How does a protein grip a largely helical surface where oily side chains lie among acidic and basic ones? It has to cover the nonpolar patches without stranding charges away from water or suitable partners. Here the target is a bacterial HPt domain-containing protein, and the binder is a nanobody with three variable loops, CDR1 to CDR3.

Target: MTIVYEIDKELEEIVPAFMNARNKDIELLKNFFAEKNYEEIRSIGHKVKGTAGSYEFMGLSEIGGKMEKAATDHDDASLEKLIVEYEDHVSQIQIKYI

Starting nanobody: EVQLVESGGGLVEAGGSLRLSCVASGLTFSDYAVAWFRQVPGQEREFVSHILWKSGKTYYADSVKGRFTISRDNAKNAMYLQMNELKPDDTAVYYCAALKGNGSPDDWDEKLAFWGQGTQVTVSS

Predicted complex (target, then binder):
Amino acid sequence: MTIVYEIDKELEEIVPAFMNARNKDIELLKNFFAEKNYEEIRSIGHKVKGTAGSYEFMGLSEIGGKMEKAATDHDDASLEKLIVEYEDHVSQIQIKYI
Amino acid sequence: EVQLVESGGGLVEAGGSLRLSCVASGLTFSDYAVAWFRQVPGQEREFVSHILWKSGKTYYADSVKGRFTISRDNAKNAMYLQMNELKPDDTAVYYCAALKGNGSPDDWDEKLAFWGQGTQVTVSS
Repeated sequence: MTIVYEIDKELEEIVPAFMNARNKDIELLKNFFAEKNYEEIRSIGHKVKGTAGSYEFMGLSEIGGKMEKAATDHDDASLEKLIVEYEDHVSQIQIKYI
Repeated sequence: EVQLVESGGGLVEAGGSLRLSCVASGLTFSDYAVAWFRQVPGQEREFVSHILWKSGKTYYADSVKGRFTISRDNAKNAMYLQMNELKPDDTAVYYCAALKGNGSPDDWDEKLAFWGQGTQVTVSS
């Protein structure tokens, strides 16, 4: 299944770096969750929420916000599911420049 | 030498409005992506708003969308942030930033952006 984002063509030059950063977040999130490092998970969630939302990656932004809240609450069950959801989402993104 | 100078900060009551200005010298804003960031001491710098350098399309952090409006006046080499319905949570130092081309959100904090010195905004309850 693919998730298509329609992104302003002017942003074409930045999307590869943005996506690379989101892919690196996956391993960081898994490692921090294993360590129960909630503050680092919260920080990543906050950054993803803000940056993805700013550039209209709204599905990704929503996941970031949920991870931020779950990390703040030390909600392990939610975090485990959200990290999987994040990885699945990022792996399924396709960009259509408009 | 590139300089970005912010102004318009101050003390305002919750629900009030402020208009921040950023004037550039040593660069031409029309050739740059321009943005506002804010920072509470001891916390990470937070994205607020961005204008793409060619199209002028605007982007906003969710926390300020609908309340803040970014604009640019290329003739005056200036950028503005109109802040309405201010909340105590908006209290921060606000920074003007410029980046050659359109930068990734992750690039603004680290390497290639020019930054102003900041202007303090304080919102009392």

All structures and binding changes below are computational predictions, not experimental observations. Residues are numbered sequentially along each chain, not by an antibody scheme. Mutations are always in the binder, and each variant is made from, and compared with, the best design so far. The starting nanobody has no reliably predicted position on the target.

Q: The first variant changes Phe29 to Leu in CDR1, with no dependable starting contacts to consult. True or false: it is predicted to bind less tightly than the starting design.

A: False; it is predicted to bind far more tightly, and Leu29 is carried forward. The complex now has a defined arrangement, yet Leu29 makes no lasting contact with the target. The effect may be indirect, perhaps through how the loops sit.

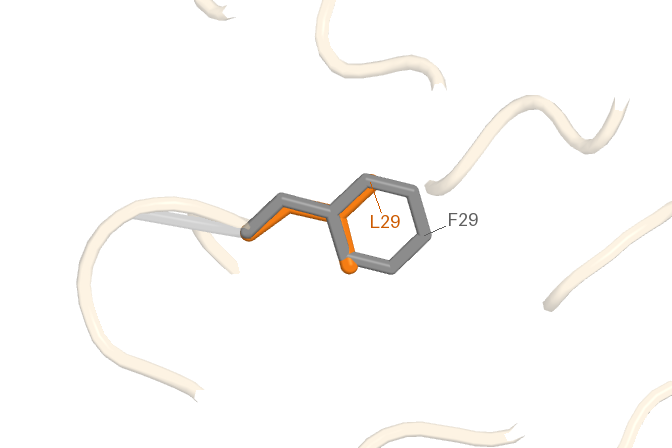
Phe29 to Leu, with the old side chain gray and the new one orange; target residues are blue in these close-ups, but none is near enough here. Only one of the repeated predictions is pictured each time, with dashes for its possible hydrogen bonds; the discussion ignores those that don't recur across predictions.

Q: Lys111 in CDR3 has no consistent target contact. What is the expected binding outcome of Lys111 to Glu?

A: Probably much diminished binding. The variant has no reliable placement on the target. Contacts do not explain this, though reversing a charge could disturb the loop.

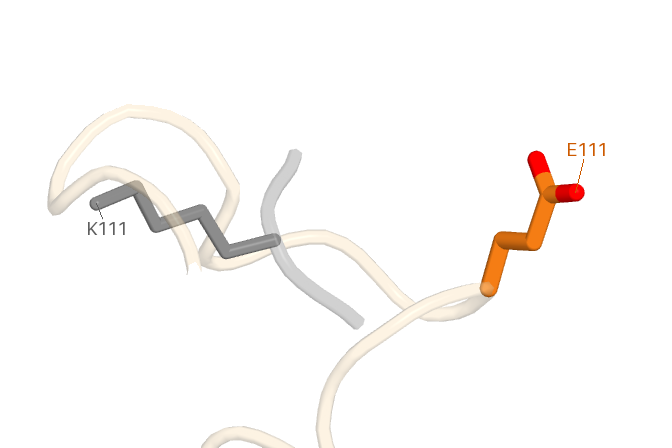
Lys111 to Glu, overlaid on the parent design's pose, with no target residue near enough to draw.

Q: Asp106 in CDR3 rests against the target's Ala21 and forms salt bridges with its Arg22 and Lys47. Does Asp106 to Ser weaken the predicted interaction?

A: Yes, greatly, and the model no longer settles on a binding position. Serine can form hydrogen bonds, but it has no negative charge to offer these basic residues, which is the likely problem.

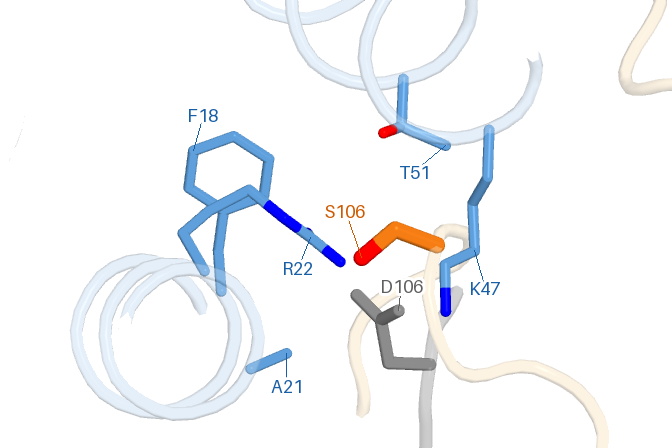
Asp106 to Ser, with the target's Phe18, Ala21, Arg22, Lys47 and Thr51.

Q: In CDR3, Ser104 lies against the target's Ala17 and Phe18, while Asp107 only grazes Ala17. How is the computed thermodynamic favourability of binding affected by Ser104 to Trp together with Asp107 to Ile?

A: It goes down sharply. The binder shifts: Trp104 makes a backbone hydrogen bond to the target's Tyr55, and Ile107 leans on that same residue. The binder's Glu44 gains a salt bridge to the target's Arg42, but its Glu46 loses the target's His46. The bulky tryptophan may force the move, though this variant cannot separate the mutations.

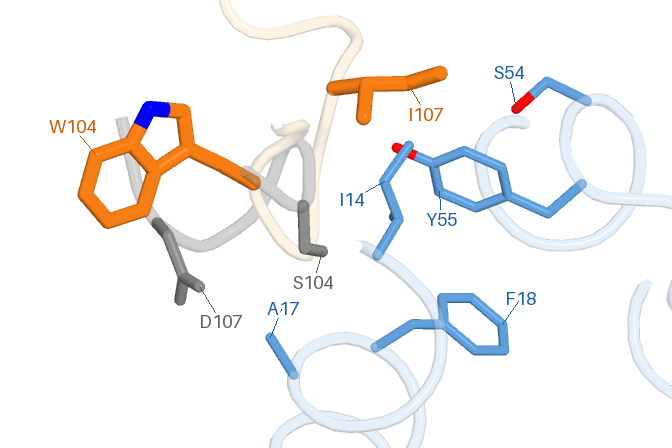
Ser104 to Trp and Asp107 to Ile, with the target's Ile14, Ala17, Phe18, Ser54 and Tyr55.

Q: Next comes Asp106 to Gln, at the position touching the target's Ala21, Arg22 and Lys47. True or false: the variant is predicted to bind less tightly than the best design so far.

A: True, far less tightly, and its placement becomes uncertain. Glutamine is longer than serine and also polar, but is just as neutral. That points again to the missing charge.

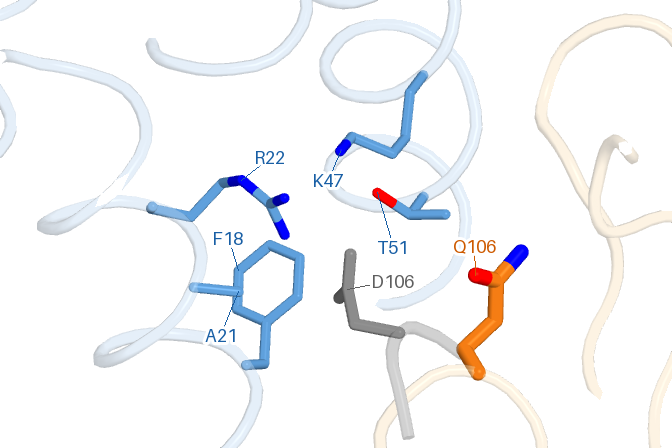
Asp106 to Gln, overlaid on the parent design's pose, with the target's Phe18, Ala21, Arg22, Lys47 and Thr51.

Q: Pro105 in CDR3 sits against the target's Thr51 and Tyr55. What is the expected binding outcome of Pro105 to Gly?

A: Probably a large loss of binding, with no dependable complex emerging. Proline offers a nonpolar ring and restrains the backbone. Glycine does neither, so it plausibly costs both packing and loop shape.

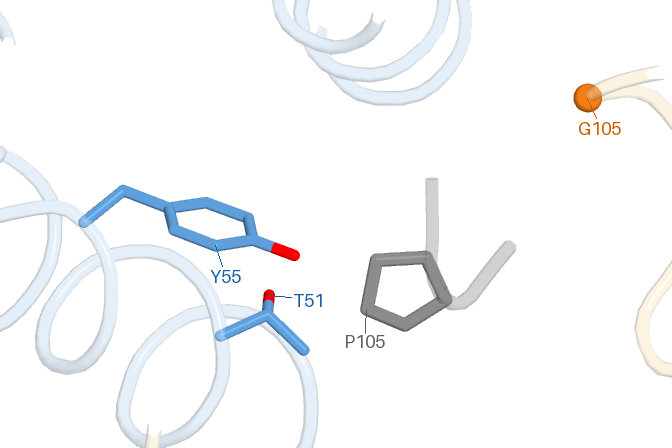
Pro105 to Gly, overlaid on the parent design's pose, with the target's Thr51 and Tyr55.

Q: Does Ser104 to Phe, at the position beside the target's Ala17 and Phe18, weaken the modelled interaction?

A: Yes, by a wide margin. Phe104 reaches the target's Ile14, Val15, Phe18 and Tyr55, but the binder moves, and its Glu46 again lets go of the target's His46. An aromatic ring suits these neighbours chemically, yet there seems to be too little room for it in the existing arrangement.

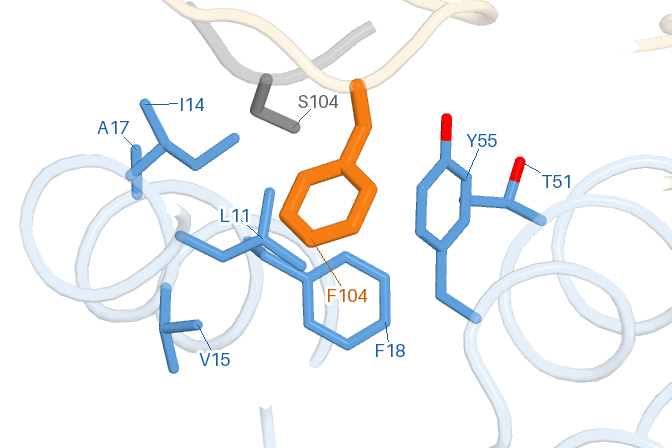
Ser104 to Phe, with the target's Leu11, Ile14, Val15, Ala17, Phe18, Thr51 and Tyr55.

Q: Gly103 in CDR3 just brushes the target's Ile14. How is the predicted favourability of binding affected by Gly103 to Ser?

A: It goes up, and Ser103 joins Leu29 in the best design so far. Ser103 lightly touches the target's Ile14 and Ala17, and the binder's Leu52 now packs against Ile14. A small side chain may steady the loop without crowding it.

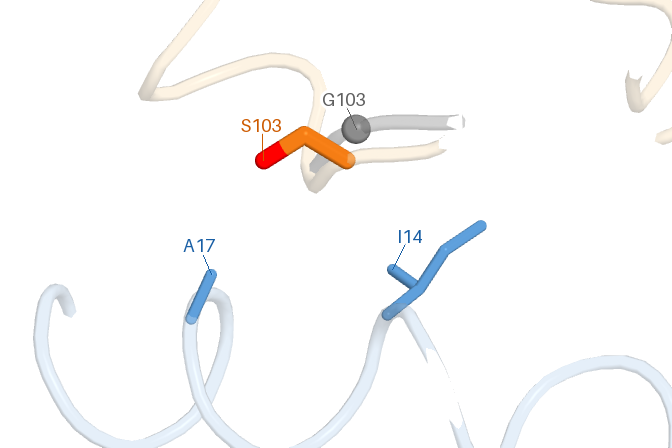
Gly103 to Ser, with the target's Ile14 and Ala17.

Q: In CDR3, Leu99 makes no persistent target contact, while Asn102 hydrogen-bonds to the target's Glu13 and rests on Glu13 and Ile14. True or false: Leu99 to Arg with Asn102 to Asp is predicted to bind less tightly.

A: False; predicted binding is roughly equal, and the pair is not kept. Arg99 finds no steady partner. Asp102 still touches Ile14, but trades the hydrogen bond for a like charge near Glu13. Meanwhile the binder's Lys54 forms a salt bridge with Glu13, and its Ser55 meets the target's Glu10. Gains and losses may cancel.

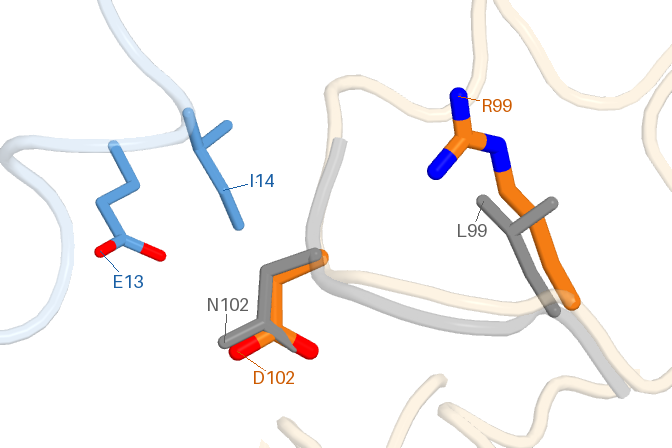
Leu99 to Arg and Asn102 to Asp, with the target's Glu13 and Ile14.

Q: Trp53 in CDR2 has no steady hold on the target, and Asn102 still contacts the target's Glu13 and Ile14. What is the expected binding outcome of Trp53 to Leu with Asn102 to Asp?

A: Probably improved binding, and both mutations are carried forward. Leu53 makes no lasting contact, and Asp102 again sits near the like-charged Glu13. The binder's Lys54 and Ser55 gain the same contacts as in the previous variant, so those alone do not explain the improvement. Neither mutation is tested singly, so the credit stays with the pair.

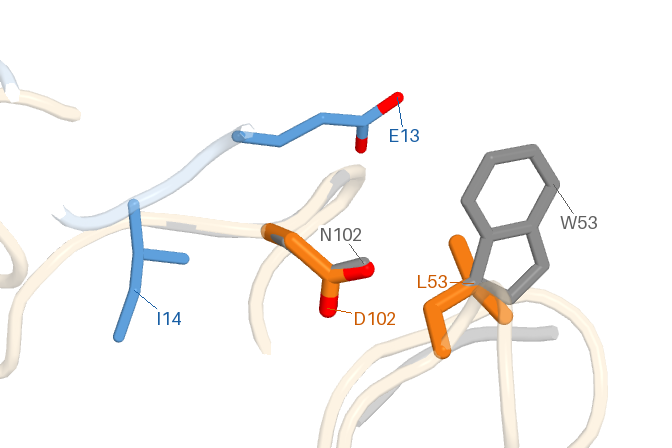
Trp53 to Leu and Asn102 to Asp, with the target's Glu13 and Ile14.

Q: In this updated design, Ser104 still lies against the target's Ala17 and Phe18. Does Ser104 to Phe weaken the predicted interaction here?

A: Yes, severely. The ring touches the target's Ile14, Ala17, Phe18, Thr51 and Tyr55. However, the binder's Lys54 loses its salt bridge to Glu13, and its Asp62 and Lys65 lose hydrogen bonds to the backbone of the target's Gly50 and Gly53. Extra local packing apparently comes at the expense of the wider fit.

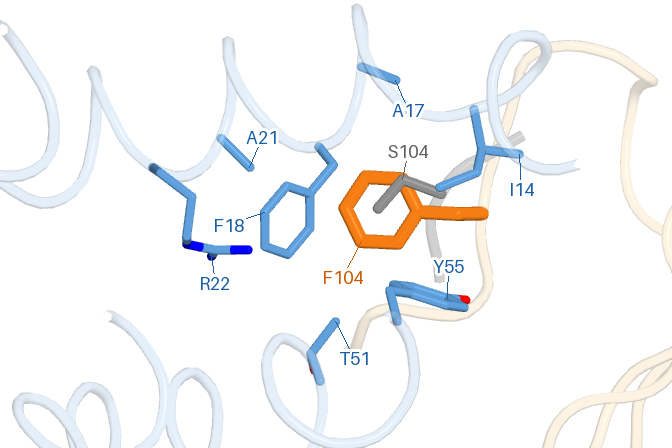
Ser104 to Phe, with the target's Ile14, Ala17, Phe18, Ala21, Arg22, Thr51 and Tyr55.

Q: Asp107 makes only glancing contact with the target's Ala17. How is the computed favourability of binding affected by Asp107 to Ile alone?

A: It is essentially unaffected, and Asp107 stays. Ile107 grazes Ala17 just as lightly, so the position seems peripheral. This suggests that tryptophan caused the trouble in the earlier double mutation, although the background design has since changed.

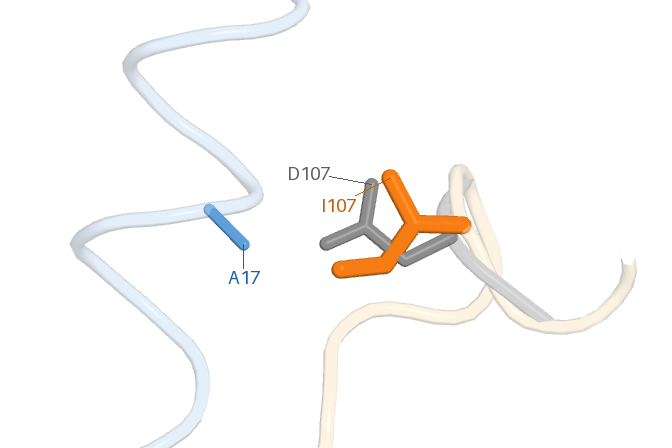
Asp107 to Ile, with the target's Ala17.

Q: Tyr59 in CDR2 hydrogen-bonds to the target's Asp8 and packs against Asp8, Leu11 and Tyr55. True or false: Tyr59 to Ala is predicted to bind less tightly than the best design so far.

A: True, much less tightly. Ala59 retains only the Tyr55 contact, and the binder's Leu52 comes away from the target's Glu10. Tyrosine probably suits this mixed patch because its ring covers nonpolar surface while its hydroxyl reaches an acid.

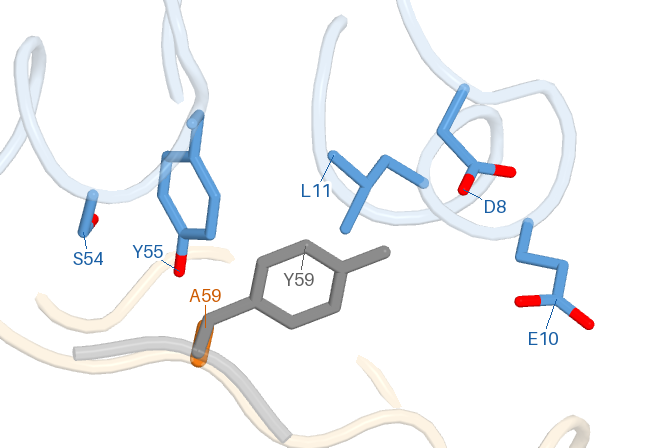
Tyr59 to Ala, with the target's Asp8, Glu10, Leu11, Ser54 and Tyr55.

Q: Asp106 now touches the target's Ala21 and pairs with its Arg22. What is the expected binding outcome of Asp106 to Lys?

A: Probably far weaker binding, with no trustworthy placement. Lysine removes the negative charge and would put a positive one near Arg22, likely turning attraction into repulsion.

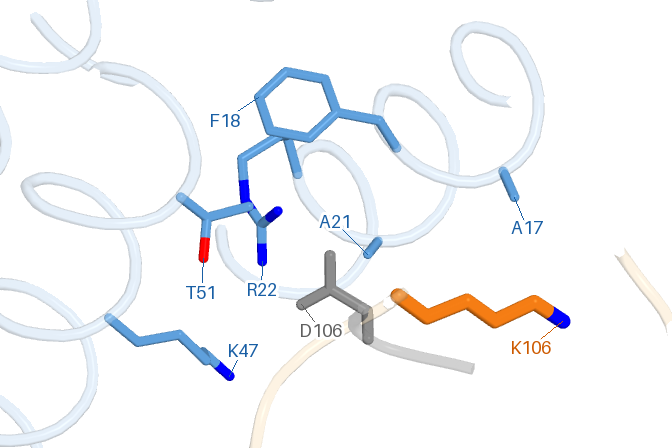
Asp106 to Lys, with the target's Ala17, Phe18, Ala21, Arg22, Lys47 and Thr51.

Q: In CDR2, His50 packs against and hydrogen-bonds to the target's Tyr55. Lys57 forms salt bridges with the target's Asp8 and Glu10 and lies along Glu10. Does His50 to Lys with Lys57 to His weaken the modelled interaction?

A: Yes, drastically, and no clear binding position remains. Lysine lacks histidine's ring, while histidine is shorter and usually neutral, a poor substitute beside two acids. Either mutation, or both, could be responsible.

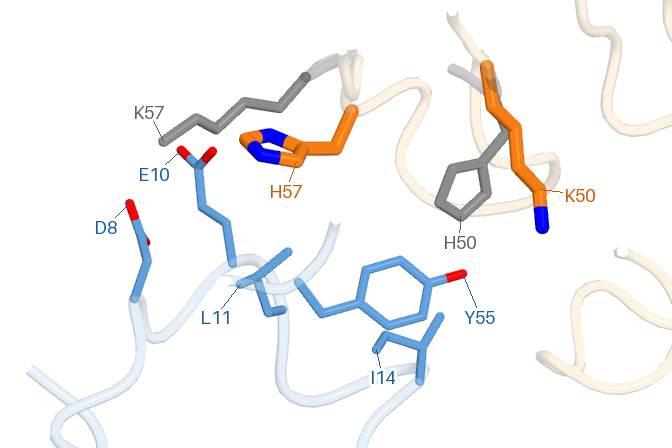
His50 to Lys and Lys57 to His, with the target's Asp8, Glu10, Leu11, Ile14 and Tyr55.

Q: How is the predicted favourability of binding affected by His50 to Val alone, at the position that packs and hydrogen-bonds with the target's Tyr55?

A: It falls steeply, and the binder's placement is again unresolved. Valine has neither a flat ring nor a hydrogen-bonding side chain. Tyr55 seems to need more from this partner than nonpolar bulk.

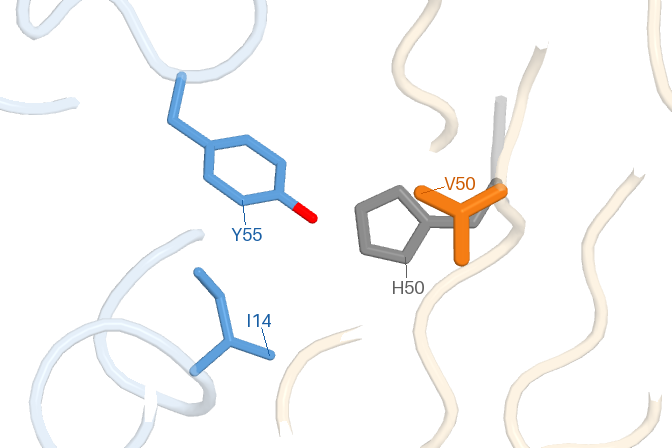
His50 to Val, with the target's Ile14 and Tyr55.

Q: Ser55 in CDR2 rests on the target's Glu10, and Ser103 lightly touches its Ile14 and Ala17. True or false: Ser55 to Leu with Ser103 to Tyr is predicted to bind less tightly.

A: True, and the predicted loss is large. Leu55 still meets Glu10, while Tyr103 only skims Ile14. Despite new framework contacts with the target's Ser43 and Gly53, the binder's His50 stops packing on Tyr55 and its Leu52 leaves Glu10. The added bulk may unseat CDR2, but neither mutation can be singled out.

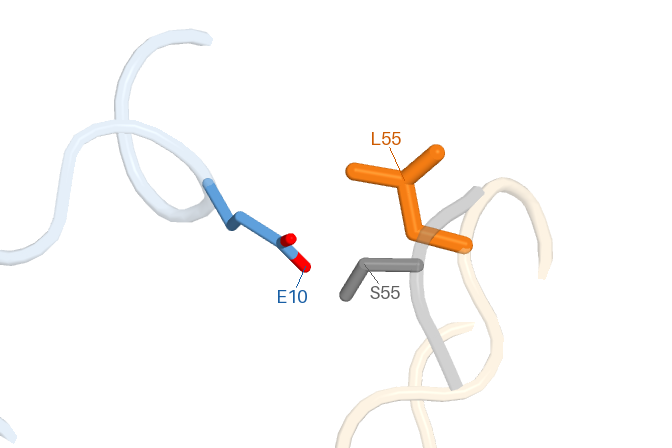
Ser55 to Leu, one of this variant's mutations, with the target's Glu10.

Q: Asp102 sits close to the target's Glu13, which carries the same charge. What is the expected binding outcome of Asp102 to Trp?

A: Probably greatly diminished binding, with no dependable arrangement of the complex. The like charge is gone, but tryptophan may be too large for a spot that accommodates asparagine and aspartate.

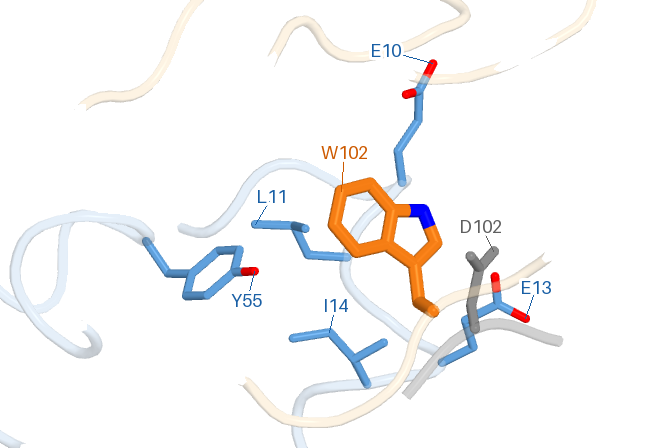
Asp102 to Trp, with the target's Glu10, Leu11, Glu13, Ile14 and Tyr55.

Q: Does Asp106 to Ala, at the position touching the target's Ala21 and Arg22, weaken the predicted interaction?

A: Yes, substantially. Ala106 settles against the target's Thr51, without the Arg22 salt bridge. The binder's Glu44 gains a bridge to the target's Arg42 but also nears its Glu39, and the binder's Glu46, Lys54 and Asp62 lose polar links. Like serine, glutamine and lysine, alanine lacks the negative charge that appears to anchor this loop.

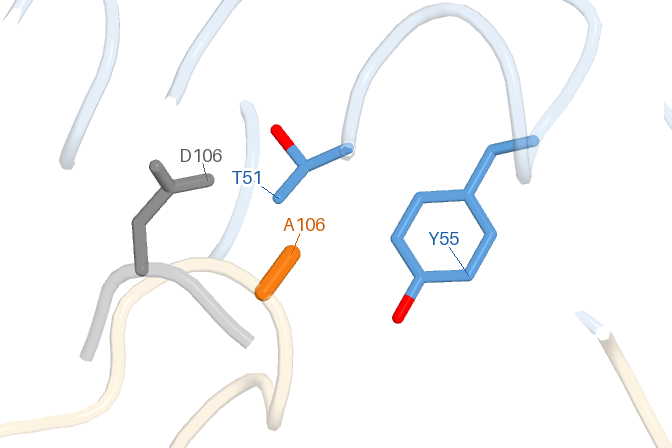
Asp106 to Ala, with the target's Thr51 and Tyr55.

The best design overall carries Phe29 to Leu, Trp53 to Leu, Asn102 to Asp and Gly103 to Ser. It has a confidently modelled interface and is predicted to bind far better than the start.

Final nanobody: EVQLVESGGGLVEAGGSLRLSCVASGLTLSDYAVAWFRQVPGQEREFVSHILLKSGKTYYADSVKGRFTISRDNAKNAMYLQMNELKPDDTAVYYCAALKGDSSPDDWDEKLAFWGQGTQVTVSS

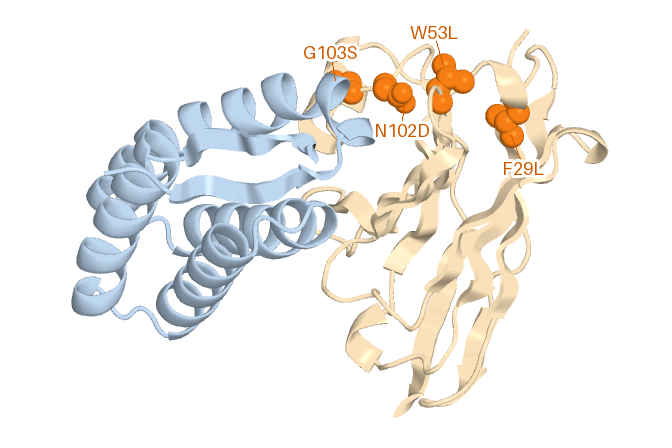
The whole final complex, with the target pale blue, the binder pale orange and the side chains that differ from the start as orange spheres.

What does this target want from a binder? In CDR3, the predictions favor aspartate at 106 facing the target's Arg22, proline at 105 against its Thr51 and Tyr55, and small serines at 103 and 104 beside its Ile14, Ala17 and Phe18. In CDR2, they favor histidine at 50 and tyrosine at 59, whose rings pack on the target's Tyr55 while their polar groups form hydrogen bonds. Leucine at 29 is favored without steady contact, as is leucine at 53 when paired with Asp102.

Other modelled contacts are not tested singly. The binder's Lys54 and Lys57 meet the target's acidic Asp8, Glu10 and Glu13, and its Leu52 covers Ile14. In the framework, Glu46 holds the target's His46, while Asp62 and Lys65 bond to the target's backbone.

The predictions argue against large aromatic side chains at binder positions 102 and 104, losing the negative charge at 106, reversing the charge at 111, and stripping the rings from 50, 59 or 105. They favor small changes that preserve the whole fit over bulky ones that merely add local contacts.